Q: The target is a lipocalin-like domain-containing protein from Prevotellaceae.

Target sequence: MKYLSILFAFMFCLSACELETSHNGKLDGWWLLTAVDTLQTGGHANVEAQQCTWAFQGRLLELRDVPGQRGDYLLSFAQHGEDLLLSHPYLSARDSGDIAVQTPQPLHPYGIQTLSEQFSIITIDRQCMVLTSASLRLYFRKL

Starting minibinder: SMEEILMVLELARFASKPFKKVSPHETEFVANQFIVWAERKGFKEGAKEGEEILKNFLEAKTEEEKEKYFEQLKKLIKKYLSQ

Predicted complex (target, then binder):
């Protein structure tokens, strides 16, 4: 009897905590992709002029290019310590709702090489973020 | 700040779009963006209203219900952007 009441109260508290997980700390907000290193070759590309942004809000990551040459993409993300997993990319189509992305090529300009991509967060503060995948290092400035 | 300017521009752009031109994921994303912006501006009532609209939008079973909450979100955004 008393243990069931404690269990229900605990379950209720967990539900309330899940509502608070919409805040992602320093990760939340808008990030401009400024540069990309190719780890295999040591290549470096300044990509700031492409105006590709990553924005984290709630449980979603939005990929957007300001010139509007590409579609808007929305991905699920999960963070565990310094690991960042991106998955389930969708094209946010104007007339069709969300269309699952079937190949990774549309995500390449944003530094994402696979449909389920893992990054390590190398540094993050209120001004800058550096992510590394298996193949790339991505440099961001906070907007 | 630049971030605040971009947030306001994205909220305004969303509020000008008709329901059929905005995906469900975009609606969810913008609703969360509005909630964060409203909290930062001290609009606690607006942030709570935004949370309720988002919950109802995500739980809606029909396109008619989704459109209802989408339009409520647009009105809420317009109300607080004019502050």
């Amino acid at each position: 009897m008393k243990y069931l009441s404690i269990l229900f109260a605990f379950m209720f508290c967990l539900s309330a905590c899940e509502l608070e997980t919409s805040h992602n700390g320093k990760l939340d907000g808008w990030w401009l992709l400024t540069a990309v290193d190719t780890l295999q070759t040591g290549g470096h590309a300044n990509v700031e002029a492409q105006q590709c942004t990553w924005a984290f809000q709630g449980r979603l990551l939005e990929l957007r290019d300001v010139p509007g040459q590409r579609g808007d993409y929305l991905l699920s993300f999960a963070q565990h310590g310094e690991d960042l997993l991106l998955s389930h990319p969708y094209l946010s189509a104007r007339d069709s709702g969300d269309i699952a992305v079937q190949t990774p090529q549309p995500l390449h300009p944003y530094g994402i090489q696979t449909l389920s991509e893992q990054f390590s967060i190398i540094t993050i503060d209120r001004q800058c973020m550096v992510l590394t995948s298996a193949s790339l290092r991505l440099y961001f400035r906070k907007l | 700040s630049m971030e605040e300017i971009l947030m306001v521009l994205e909220l305004a752009r969303f509020a000008s779009k008709p329901f059929k031109k905005v995906s469900p994921h975009e609606t969810e994303f913008v609703a969360n963006q509005f909630i964060v912006w409203a909290e930062r501006k001290g609009f606690k009532e607006g942030a709570k209203e935004g949370e309720e609209i988002l919950k109802n939008f995500l739980e809606a079973k029909t396109e008619e219900e989704k459109e209802k909450y989408f339009e409520q979100l647009k009105k809420l955004i317009k109300k607080y952007l004019s502050q």

A: Every structure and outcome here is computed, and none has been confirmed by experiment.

Q: Binder H25, in helix 2, rests against target L60, L74, Y90 and D98, hydrogen bonding to D98 through both side chain and backbone. Which way does binding move with H25L?

A: Upward, by prediction, so H25L is kept. Leucine retains the backbone bond and touches target L60, Y90 and D98. This largely hydrophobic patch probably favors a nonpolar side chain enough to offset the lost hydrogen bond.

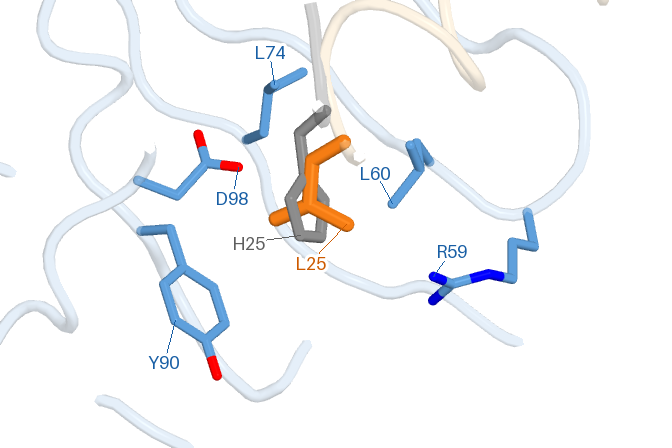
H25L beside target R59, L60, L74, Y90 and D98, with the old side chain gray, the new one orange and target residues blue. The close-ups each come from a single predicted structure, whose polar contacts are dashed; the description keeps to bonds found in a majority of the models.

Q: What does L25A, which shortens that leucine, do to affinity?

A: It reduces predicted affinity, so leucine stays. Alanine only grazes target L60 and seems too small to cover the patch.

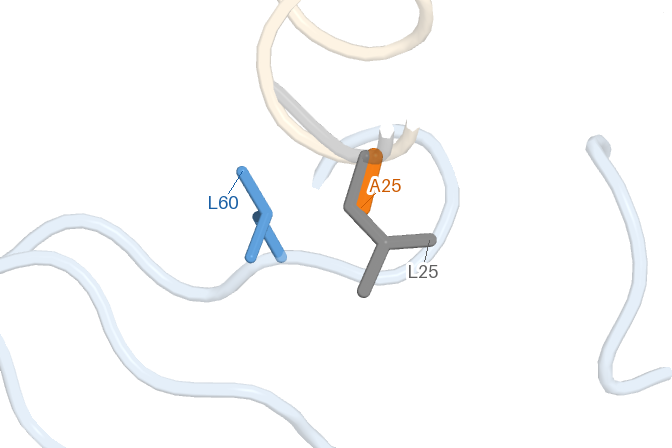
L25A near target L60, with the old binder laid onto the new pose.

Q: Binder M2, in helix 1, touches target L143. Does the M2V variant retain less affinity than the best design so far?

A: No, it is expected to retain about the same, and is set aside. Valine also reaches target L143, though binder N32 loses contact with target Q57.

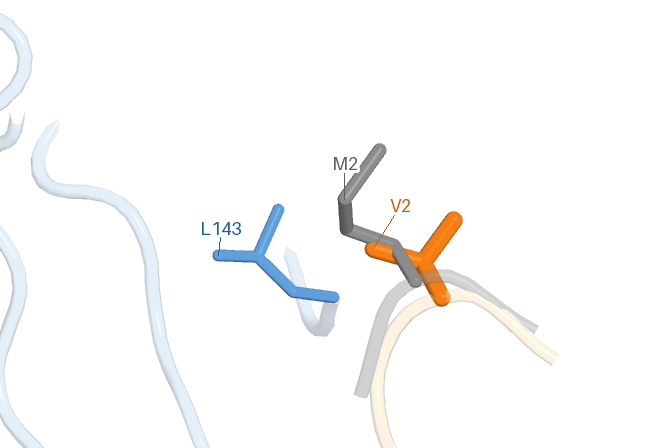
M2V beside target L143.

Q: Binder F43 sits in a loop without steady target contact. Would F43L make a poorer binder?

A: No, one modelled as about equally good. Leucine makes no steady contact either, and F43 stays.

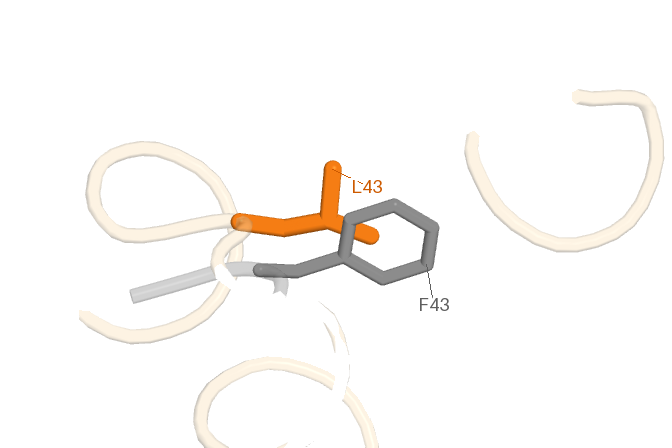
F43L, with no target residue close enough to draw.

Q: Binder F29, in helix 2, lies against target Q57, L60, E62 and L74. Does F29L push affinity up or down?

A: Far down, in the prediction, so F29 stays. The variant has no reliable placement on the target. The broad aromatic ring may span these strand residues in a way leucine cannot.

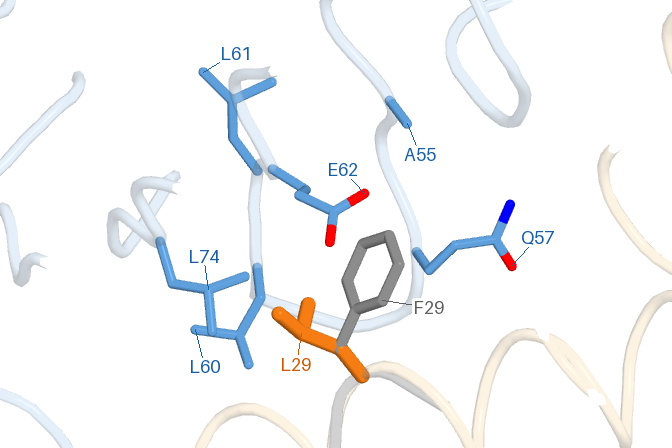
F29L laid onto the earlier design's pose, with target A55, Q57, L60, L61, E62 and L74.

Q: Binder V36, in helix 2, just brushes target Q57. Where would V36L move binding?

A: Probably nowhere; the prediction stays flat. Leucine meets target D28 without evident benefit, and V36 remains.

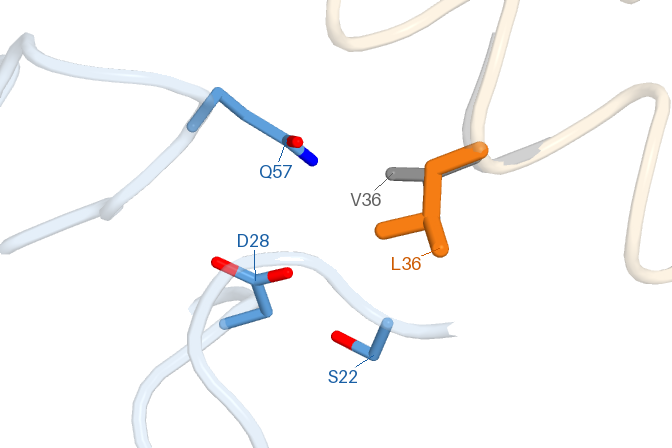
V36L with target S22, D28 and Q57.

Q: Binder E51, in helix 3, has no consistent target partner. What does E51I do to affinity?

A: It leaves computed affinity about where it is. Isoleucine touches target E20, but the mutation is not kept.

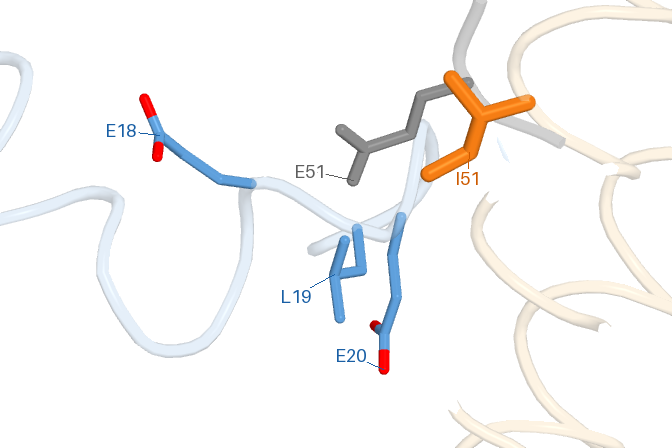
E51I with target E18, L19 and E20.

Q: Binder R13, in helix 1, forms a salt bridge with target D72 but lies near positive target R64. Does R13K lose affinity?

A: No, predicted affinity is similar, and the mutation is dropped. Lysine reproduces both the bridge and the like-charge pairing, which probably explains the tie.

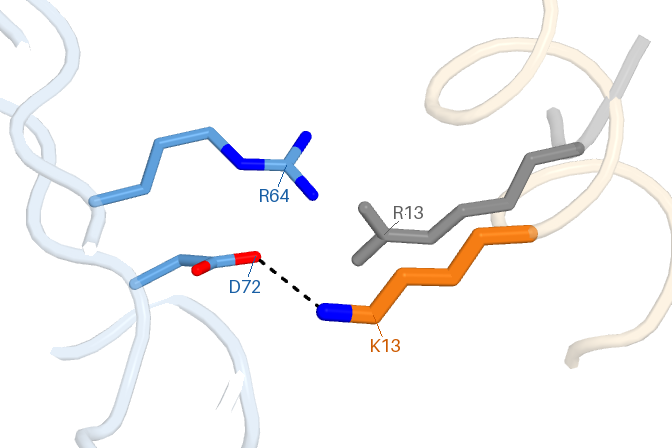
R13K with target R64 and D72.

Q: Suppose M2L replaces the binder methionine that touches target L143. Is the binder poorer?

A: No, it is predicted to be about as good, and M2 stays. Leucine only skims target L143, suggesting that this contact matters little.

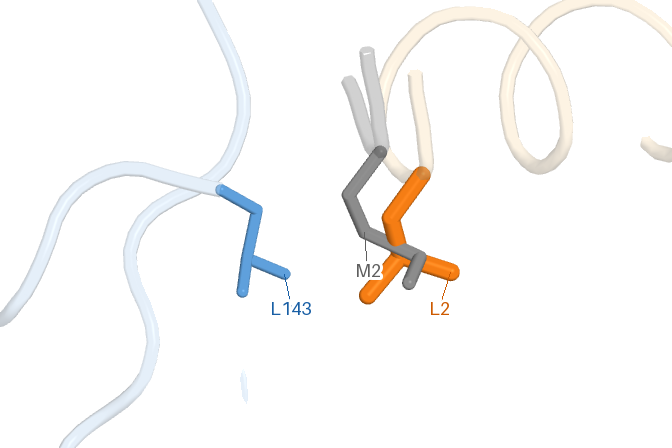
M2L beside target L143.

Q: Binder E10, in helix 1, forms a salt bridge with target R64 but sits near negative target E62. Does E10Y push affinity up or down?

A: Up, as modelled, and E10Y is carried forward. Tyrosine lies against target W30 and R64 and hydrogen bonds to target E62. Trading repulsion for that bond and aromatic packing plausibly outweighs the lost bridge. Elsewhere, binder S23 gains a hydrogen bond to target S92, and binder L25 reaches target L74.

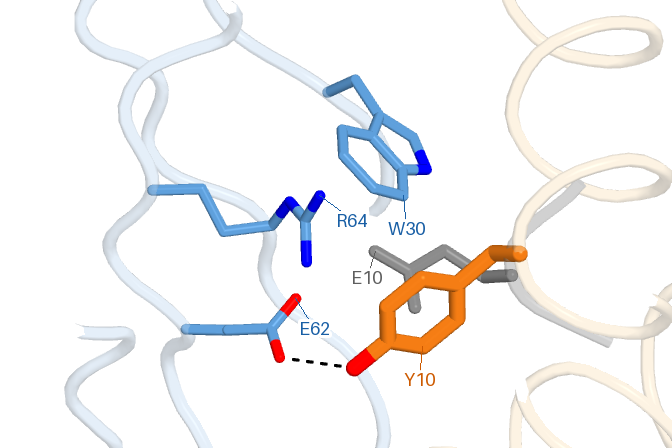
E10Y with target W30, E62 and R64.

Q: Binder L54, in helix 3, grazes target E20. Which direction would binding take with L54Y?

A: Steeply downward, by prediction, so L54 stays. No dependable bound arrangement emerges, and the contacts do not explain the loss. The larger ring might disturb the binder's own fold.

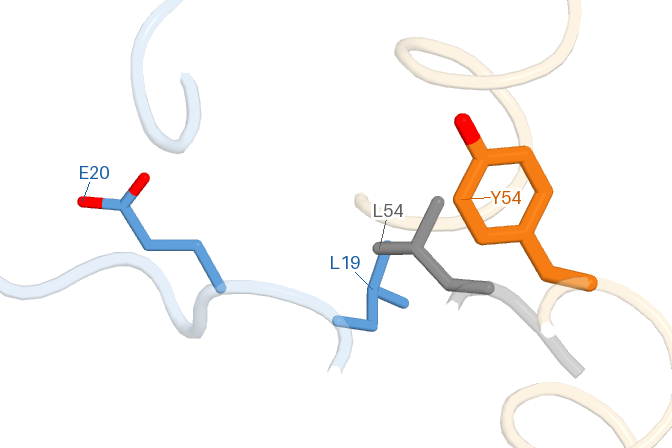
L54Y with target L19 and E20.

Q: Binder L25 now nestles against target L60, L74, Y90 and D98. What does L25R do to affinity?

A: It sharply reduces expected affinity, and leucine remains. The variant cannot be placed with confidence. Even with target D98 nearby, a long, charged side chain probably suits this hydrophobic patch poorly.

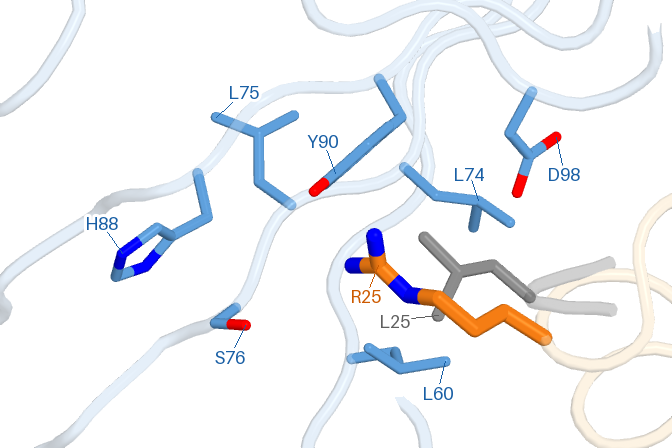
L25R with target L60, L74, L75, S76, H88, Y90 and D98.

Q: Binder R13 still lies near target R64. Does R13E hold less affinity than the best design so far?

A: No, it is predicted to hold more, and R13E is kept. Glutamate forms a salt bridge with target R64, while binder K20 gains a backbone hydrogen bond with target D95. Since lysine makes little difference here, turning repulsion into attraction is the likely cause.

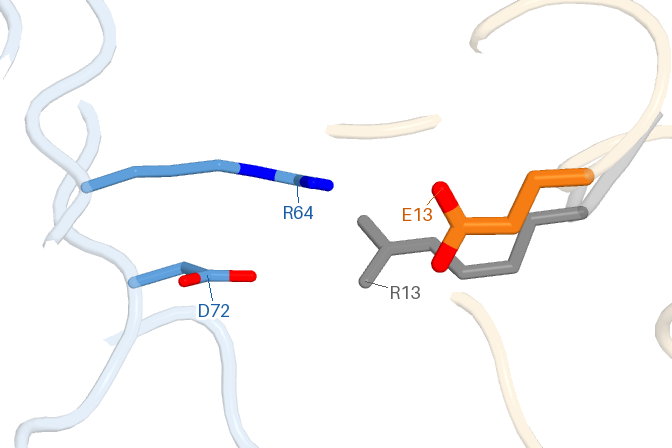
R13E with target R64 and D72.

Q: Binder E39, in helix 2, has only a glancing contact with target T21. Would E39K make a poorer binder?

A: No, computed binding is about as good, and E39 stays. Lysine finds no steady partner, so charge here appears unimportant.

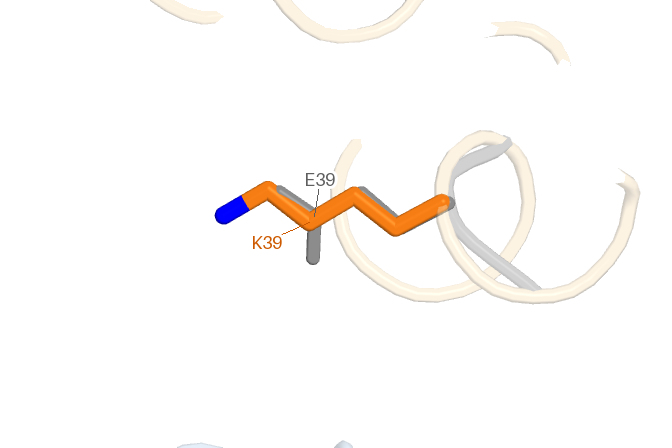
E39K, with the old binder laid onto the new pose and no target residue close enough to draw.

Q: Binder E26, in helix 2, sits near the like charge of target E62. Does E26K send affinity up or down?

A: Up, in the prediction, so E26K joins the design. Lysine lies against target E62 and forms salt bridges with it and target D72. These apparently outweigh having positive target R64 nearby.

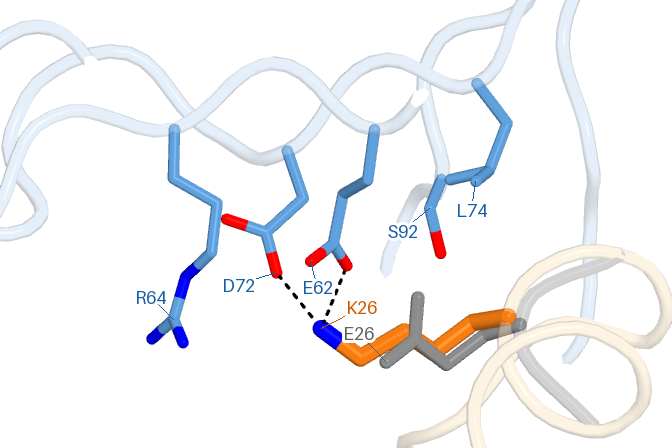
E26K with target E62, R64, D72, L74 and S92.

Q: Binder loop residue S23 fits against target S92, G97 and D98, hydrogen bonding to S92 and D98. Which way would S23H move binding?

A: Far downward, as modelled, so S23 stays. Histidine still touches target S92 and bonds to D98, but loses the S92 bond and G97 contact. Binder Y10 and K20 lose their bonds to target E62 and D95, and binder L25 leaves target L60, although binder M2 and E3 gain contacts with target L143 and W30. The ring probably crowds a tight spot and shifts the interface.

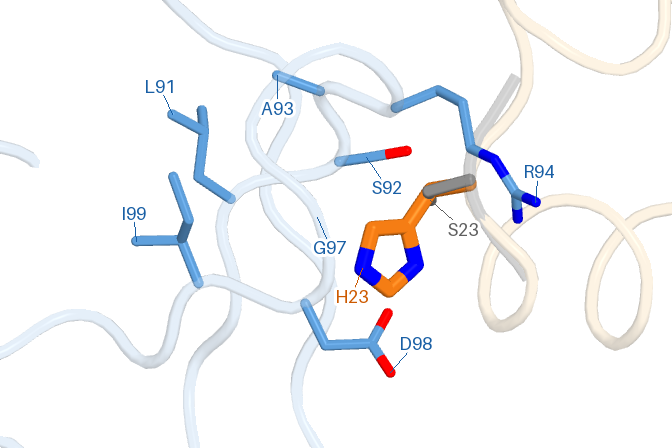
S23H with target L91, S92, A93, R94, G97, D98 and I99.

Q: Binder K20, in the same loop, bonds backbone to backbone with target D95. What does K20E do to affinity?

A: It leaves predicted affinity essentially alone, and K20 stays. That bond persists, and binder positions 19, 20 and 22 add backbone bonds to target S96. Extra hydrogen bonds evidently do not guarantee a gain.

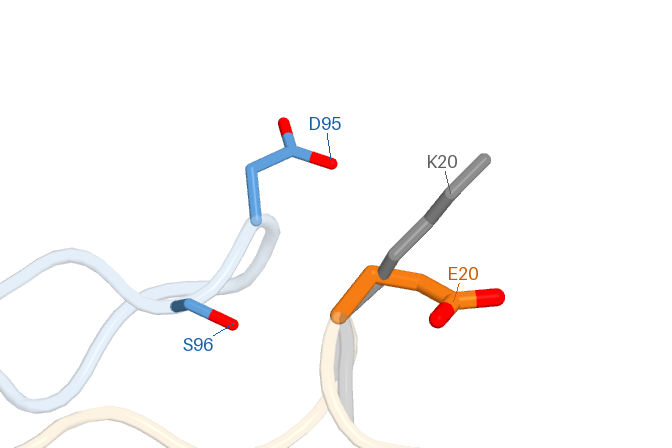
K20E with target D95 and S96.

Q: Binder F19, also in that loop, lacks a steady target contact. Does the F19N variant retain less affinity?

A: No, it is expected to hold more, and F19N is kept. Asparagine touches and hydrogen bonds to target R94, which also gains backbone hydrogen bonds involving binder E13 and K17, plus packing from K17. Binder K20 loses its bond to target D95, and binder S23 and K26 lose packing against target S92 and E62. The new network around target R94 seems to more than compensate.

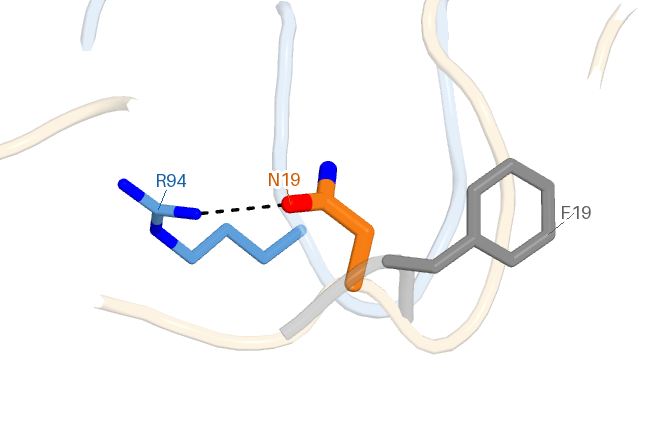
F19N beside target R94.

Q: Binder K48, in helix 3, makes no lasting target contact. With K48V, is the binder poorer?

A: No, it is modelled as about equally good, so K48 stays. Valine does not steadily engage the target either.

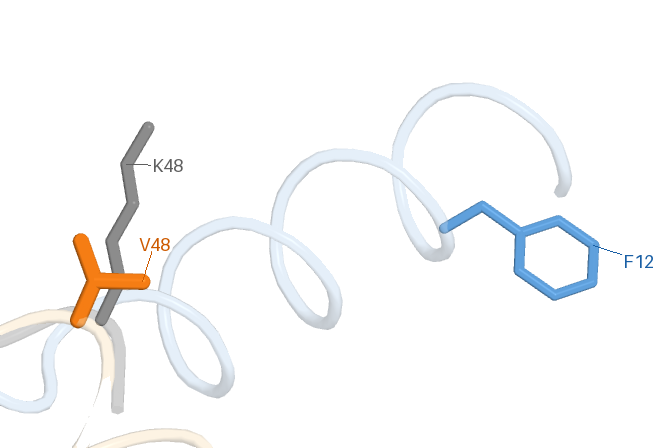
K48V with target F12.

Q: Which design ranks best overall?

A: The one combining H25L, E10Y, R13E, E26K and F19N. It is predicted to bind far better than the start, with a confidently modelled interface.

Its sequence: SMEEILMVLYLAEFASKPNKKVSPLKTEFVANQFIVWAERKGFKEGAKEGEEILKNFLEAKTEEEKEKYFEQLKKLIKKYLSQ

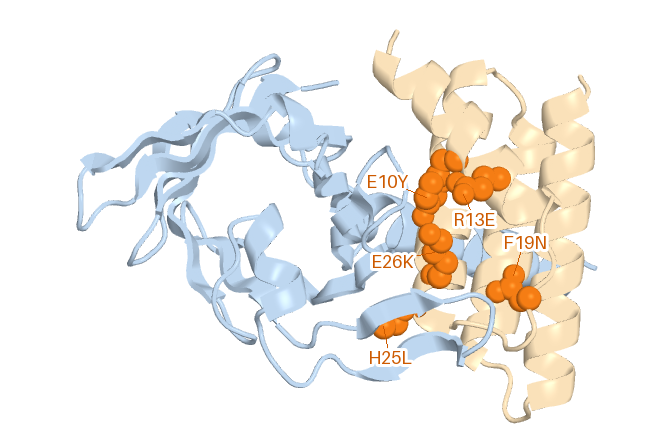
The whole final complex, with the target pale blue, the binder pale orange and side chains that differ from the start as orange spheres.

Q: What does this target want from a binder?

A: The predictions favor well-sized hydrophobic side chains against the target's strands: binder L25 on target L60, L74 and Y90, and binder F29 across target A55, Q57, L60, E62 and L74. Binder Y10 adds a ring against target W30 and R64 and a hydrogen bond to target E62.

Around these, they favor complementary charges, with binder E13 facing target R64 and binder K26 facing target E62 and D72. In the binder's loop, they favor a small serine at 23 beside target S92 and G97, and a polar asparagine at 19 to engage target R94.

They argue against alanine or arginine at binder position 25, leucine in place of the ring at 29, and added bulk at 23 or 54. The mutations tried at binder positions 2, 20, 36, 39, 43, 48 and 51 make little predicted difference.